The target was the anti-sigma factor antagonist from Lachnospiraceae.

Target sequence: MNVKKTKDGDVLTVAIEGSLDIKTSPQLKEALKGELENVSSLIFDLADCNYTSSAGLRVILESYQILSERDGGLSIINANSVLYDTLKLSGFTDFIDIKRAE

Starting minibinder sequence: GEEEEELEELFEYFKSEMEEVLEEKYGLSPEEVKARFRQWYEVIRKNELLRKIFLGVARELKKLSPEERERYRQRIRTVLEFIVDQIAELAQ

Computed backbone of the complex, before any changes:
């Protein structure tokens, strides 16, 4: 798994490449450490992400909670159909702005 | 209120699926499962975000036809494991 961070002003974009599972979720969590306190918006870019497990969903939820406590926002872009269906079934689409890949 | 009634109904509706995850992932006895479900309902009821997530999951799963449930079996398992893990973490 690769994580690429791009910051533009108060917006942090985190591109996730590969699978987000129990082996790789700690890597994502470490990459986010200390970053969320300095931004108003976090974007997870899933264009090259092909899979998530329950561990990945937990990191997304934790990130949402941190941003929400700071009156910031989390959004997700470029989710493929499998990922989008999983995020919708998890109820995340009710409170996170999630866009499909085109 | 109405949300609490819906929460209780949906929790009972998905009890067997959550029991399956508990048994398979945690190896719990029937007695342990019963004890955890009482505690877990209270954990969900008291935590606003977890309540919101559980209701969202339960509502979406309830919409699925038997055909869709089979088609989405792996996705459903991922989501059920997620909710079970969140509840278990907060119940500690």
């Amino acid at each position: 798994m690769n994580v690429k961070k791009t910051k533009d002003g108060d917006v942090l974009t985190v591109a996730i490449e590969g699978s987000l599972d129990i082996k790789t979720s700690p890597q994502l969590k470490e990459a986010l450490k200390g970053e969320l306190e300095n931004v108003s918006s976090l974007i997870f870019d899933l264009a090259d992400c092909n899979y998530t497990s329950s561990a990945g969903l937990r990191v997304i939820l934790e990130s949402y909670q941190i941003l929400s406590e700071r009156d910031g926002g989390l959004s997700i872009i470029n989710a493929n159909s499998v990922l989008y269906d999983t995020l919708k079934l998890s109820g995340f689409t009710d409170f996170i702005d999630i866009k499909r890949a085109e | 209120g109405e949300e609490e009634e819906e929460l209780e109904e949906l929790f009972e509706y998905f009890k067997s699926e959550m029991e399956e995850v508990l048994e398979e992932k945690y190896g719990l006895s029937p007695e342990e499962v019963k004890a955890r479900f009482r505690q877990w309902y209270e954990v969900i009821r008291k935590n606003e975000l977890l309540r919101k997530i559980f209701l969202g999951v339960a509502r979406e799963l309830k919409k699925l036809s038997p055909e869709e449930r089979e088609r989405y079996r792996q996705r459903i398992r991922t989501v059920l494991e997620f909710i079970v893990d969140q509840i278990a973490e907060l119940a500690q």

All structures, and all effects on binding, were computed rather than measured.

## Step 1: V79Q

Binder V79, in helix 4, rested against target L89 and S90. Its replacement greatly reduced predicted binding, and the starting design remained the running best. No reliable complex emerged, possibly because a polar amide suited the leucine surface poorly.

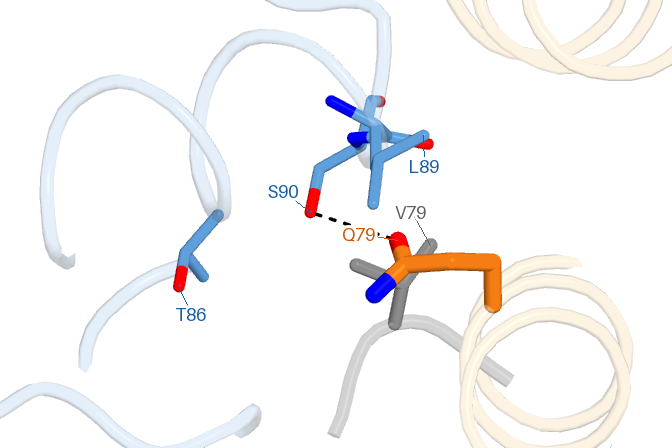
V79Q with target T86, L89 and S90 (old side chain gray, new orange, target residues blue). Throughout, dashed lines are the polar contacts of just the one model drawn; the text goes by what most predictions agree on, which may be fewer bonds.

## Step 2: L49Y/V57N/R75M

In helix 3, binder L49 touched target L61 and Q65, and binder V57 touched target S90. Binder R75, in helix 4, met target V82 and formed a salt bridge with target D85. Predicted binding was sharply reduced, and the replacements were dropped. The binder could not be placed confidently, and no single change could be blamed.

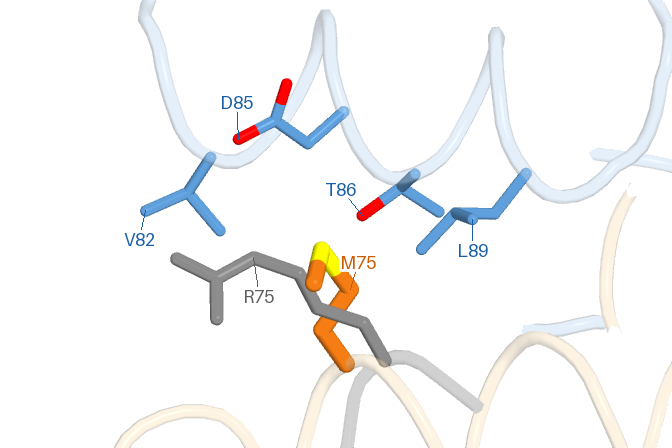
R75M with target V82, D85, T86 and L89.

## Step 3: E60H/R75I/I76V

Binder E60, in helix 3, lay against target K88 and L89. In helix 4, binder R75 paired with target D85, while binder I76 grazed target L89. Together the replacements improved predicted binding and became the running best. Binder H60 kept the same neighbors, I75 exchanged the salt bridge for packing against target V82, D85 and T86, and binder V76 made no lasting contact. Compact nonpolar packing may have helped, but individual contributions were not separated.

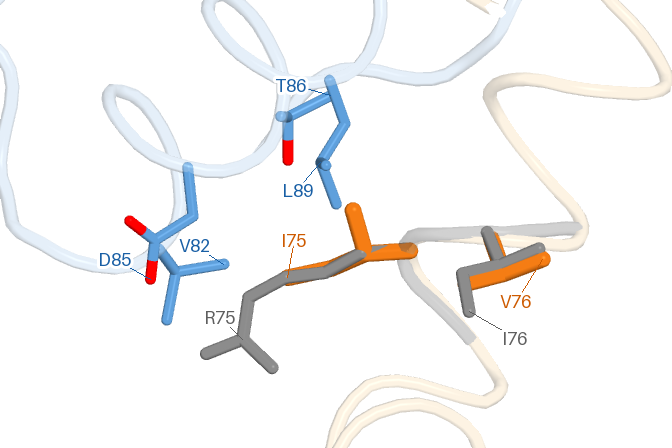
R75I and I76V with target V82, D85, T86 and L89.

## Step 4: V57R/L64M/V79I

Binder V57 touched target S90, binder loop residue L64 touched target L89, and binder V79 touched both. The variant was discarded, with predicted binding greatly reduced. It had no dependable pose; larger side chains in place of the valines may have crowded the interface.

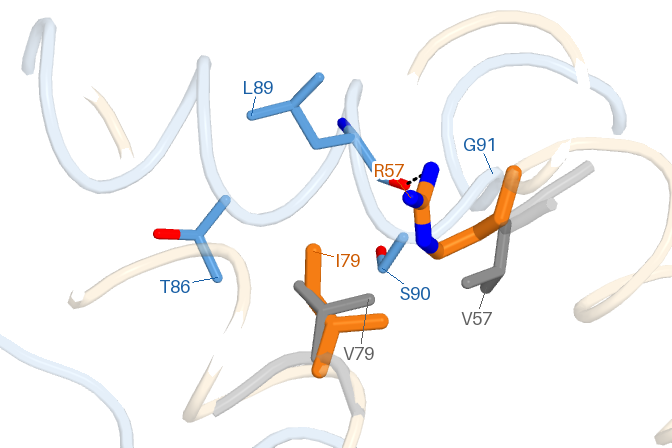
V57R and V79I with target T86, L89, S90 and G91.

## Step 5: K25E/F82N/E89D

Binder K25, in helix 1, brushed target S54. In helix 4, binder F82 sat among target S54, L57, R58, L61, S90 and F92, and binder E89 formed a salt bridge with target R58. Predicted binding was strongly reduced, so nothing was kept. Binder D89 preserved the bridge and E25 had no stable contact, while N82 reached only target S54 and L57. Binder I75 also lost target V82. Lost aromatic packing was a plausible cause, though not isolated.

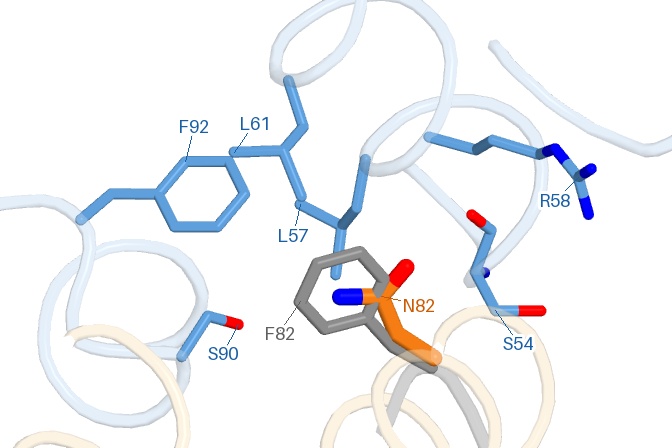
F82N with target S54, L57, R58, L61, S90 and F92.

## Step 6: L61Y/Y72F/T78K

Binder L61, in helix 3, contacted target L89. In helix 4, binder Y72 hydrogen-bonded to target D85, and binder T78 touched target S53. This combination greatly reduced predicted binding and was rejected. Without a reliable complex, the effects of added bulk, added charge and the missing tyrosine hydroxyl could not be distinguished.

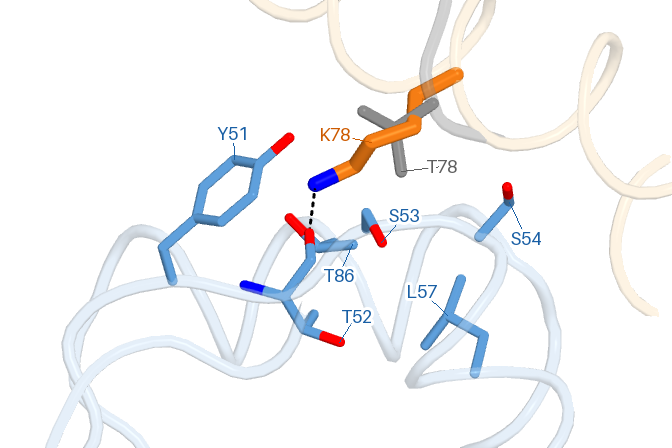
T78K with target Y51, T52, S53, S54, L57 and T86.

## Step 7: G56A

Binder G56, in helix 3, only skimmed target G91 and D94. With alanine, predicted binding was improved, giving a new running best. The added methyl group settled against target G91, and binder H60 gained a hydrogen bond to target D94, although binder I75 lost target V82. Alanine probably filled a small gap and may have steadied the helix.

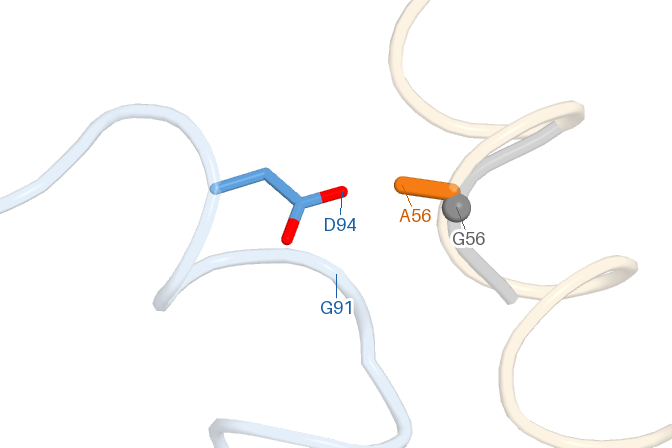
G56A with target G91 and D94.

## Step 8: F82W

Binder F82 occupied the patch around target L57, R58, L61 and F92. Predicted binding was much reduced, and phenylalanine stayed. Tryptophan retained target S54, L57, S90 and F92 but not R58 or L61. Binder I75 regained target V82, but losses elsewhere included the hydrogen bond to target D94. The larger ring likely fitted poorly and shifted the binder.

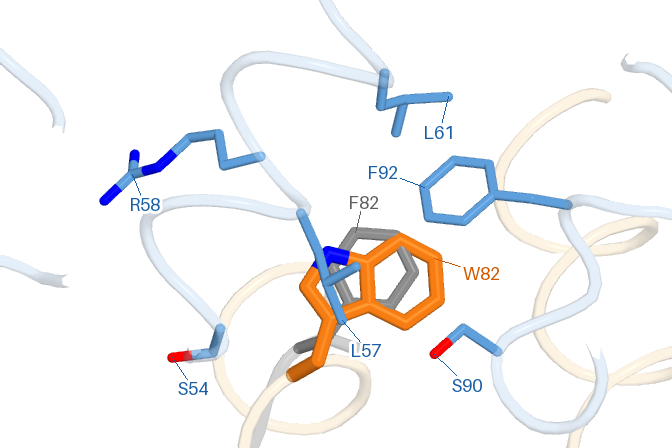
F82W with target S54, L57, R58, L61, S90 and F92.

## Step 9: H60W

Binder H60 lay against target K88 and L89 and hydrogen-bonded to target D94. The replacement severely reduced predicted binding and was not retained. Tryptophan touched only target L89, which binder L61 and L64 no longer reached, and binder L49 took over from K52 against target F95. The bulky ring may have displaced its neighbors while sacrificing the hydrogen bond.

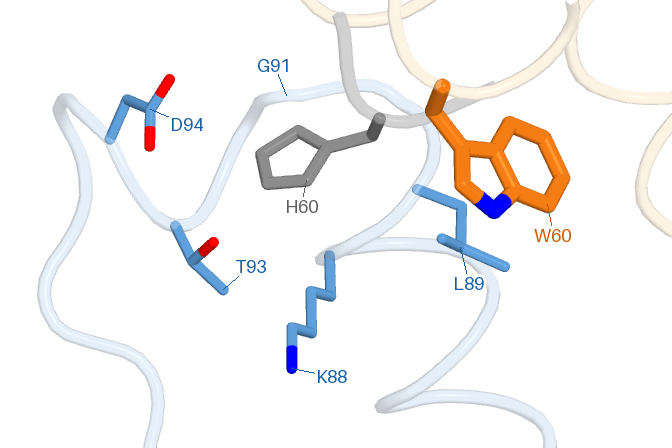
H60W with target K88, L89, G91, T93 and D94.

## Step 10: I53F

Binder I53, in helix 3, contacted target L61, F92 and F95. Predicted binding was improved, and the replacement joined the running best. Phenylalanine kept those partners and added target Y64 and G91, while binder H60 gained packing against target D94. An aromatic ring apparently covered this largely hydrophobic surface more fully.

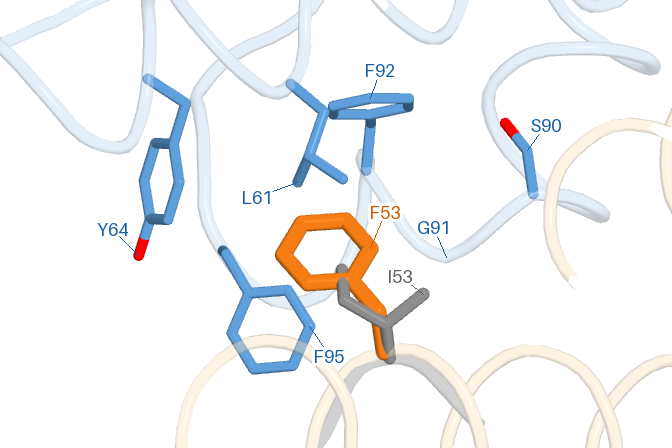
I53F with target L61, Y64, S90, G91, F92 and F95.

## Step 11: L64F/Y72F/Q86E

Binder L64 touched target L89, and binder Y72 hydrogen-bonded to target D85. Binder Q86, in helix 4, hydrogen-bonded to target R58 and lay against it and target L61. Predicted binding was greatly reduced, and the running best stood. No trustworthy pose was available to explain the loss.

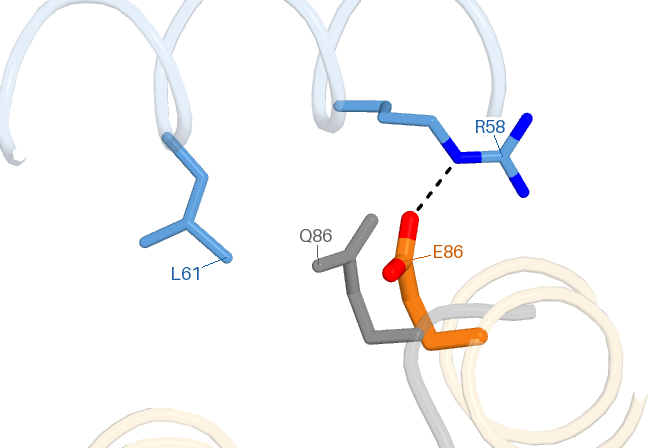
Q86E with target R58 and L61.

## Step 12: P30L

Binder P30, in helix 2, had no persistent contact with the target. The replacement left predicted binding essentially unchanged and was not adopted. Leucine made no lasting contact either, consistent with a position outside the interface.

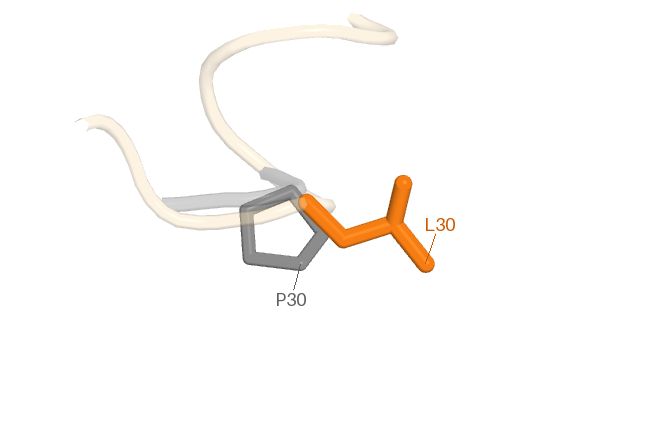
P30L, with no target residue near enough to be drawn.

## Step 13: K52F

Binder K52, in helix 3, lay along target Y64 and F95 and hydrogen-bonded to that tyrosine. Predicted binding was sharply reduced, so lysine remained. Phenylalanine touched only target F95; binder L49 and F53 both lost target Y64, and binder L49 also lost target L61. The lysine's hydrogen bond may have helped position this stretch of helix.

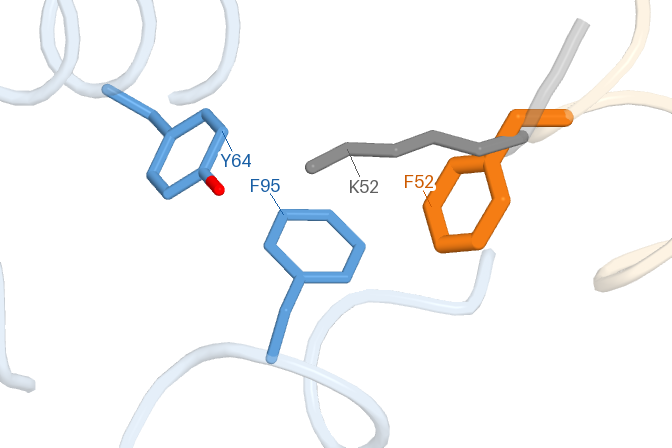
K52F with target Y64 and F95.

## Step 14: K52R/V57L/R71E

Binder K52 engaged target Y64 and F95, binder V57 met target S90, and binder R71, in helix 4, had no stable target contact. These replacements greatly reduced predicted binding and were discarded. Binder R52 merely grazed target D94 and F95, binder L57 brushed target L89, and binder E71 remained unengaged. Packing by binder A56, H60 and D85 also suffered. Larger side chains at 52 and 57 may have disturbed the fit, although neither replacement was tested alone.

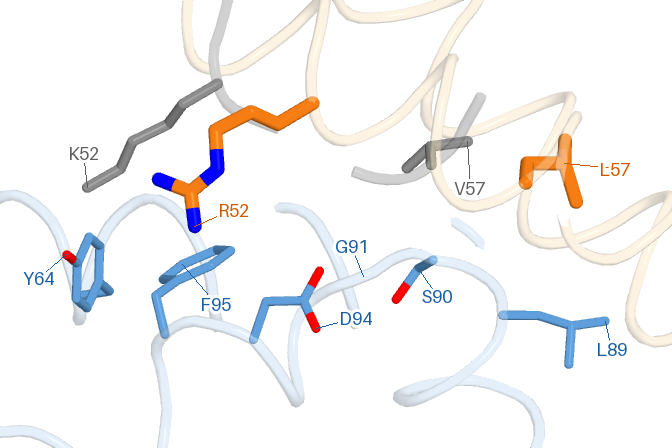
K52R and V57L with target Y64, L89, S90, G91, D94 and F95.

## Step 15: L64F

Binder loop residue L64, which touched target L89, was now replaced alone. Predicted binding was strongly reduced, and leucine was kept. Phenylalanine still met target L89, but the hydrogen bond to target Y64 disappeared, and binder F53 and A56 lost target Y64 and F95, respectively. The extra bulk may have shifted helix 3, and could also have contributed in step 11.

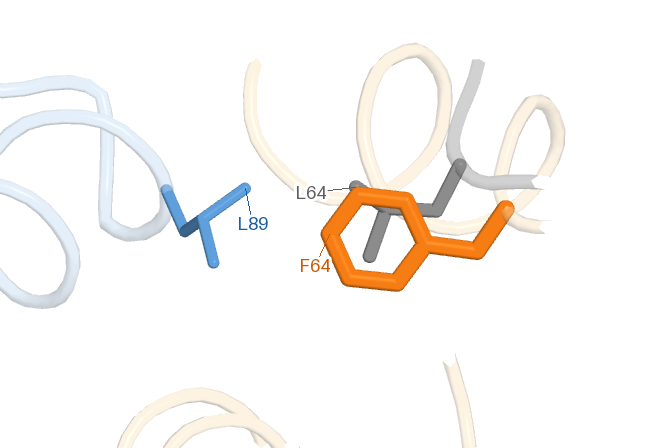
L64F with target L89.

## Step 16: Q86L

Binder Q86 contacted target R58 and L61, hydrogen-bonding to the arginine. Predicted binding was about the same, and the running best stood. Leucine preserved the packing without the hydrogen bond, while binder F53 lost target G91 and binder D85 lost target R58. The bond therefore appeared dispensable.

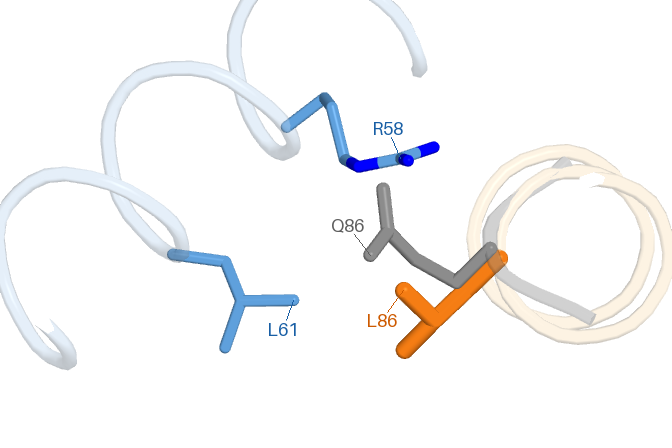
Q86L with target R58 and L61.

## The final design

The overall best design, reached in step 10, carried I53F/G56A/E60H/R75I/I76V. Its predicted binding was greatly improved over the start, and its interface was modelled with confidence.

Final sequence: GEEEEELEELFEYFKSEMEEVLEEKYGLSPEEVKARFRQWYEVIRKNELLRKFFLAVARHLKKLSPEERERYRQIVRTVLEFIVDQIAELAQ

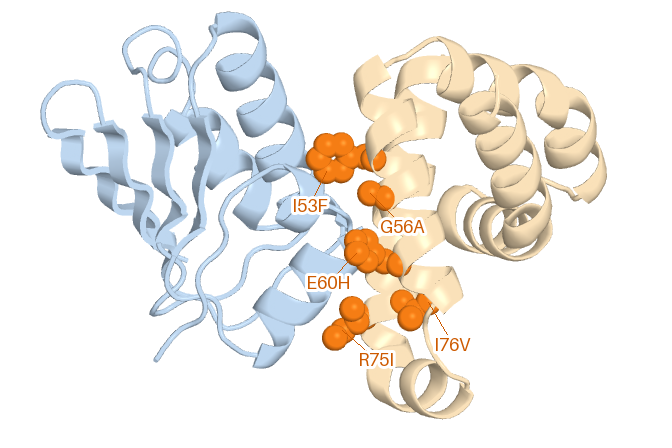
The final complex, with the target pale blue, the binder pale orange and side chains differing from the start as orange spheres.

## What the predictions favored

The predictions favored close packing of binder helices 3 and 4 over target L57, L61, L89, F92 and F95. Phenylalanine suited binder positions 53 and 82, and alanine suited position 56, opposite target G91. Around target L89 and S90, the best design retained binder valines 57 and 79 and leucines 61 and 64. Histidine at 60 and isoleucine at 75 were favored as part of a joint change.

Polar contacts complemented this core: binder K52 with target Y64, binder H60 with target D94, binder Y72 with target D85, and binder E89 with target R58. The last two were not tested in isolation. Binder position 86 accepted glutamine or leucine.

Single replacements argued against tryptophan at binder positions 60 and 82, phenylalanine at 52 and 64, and glutamine at 79. Added bulk was favored where it extended the packing while preserving neighboring contacts.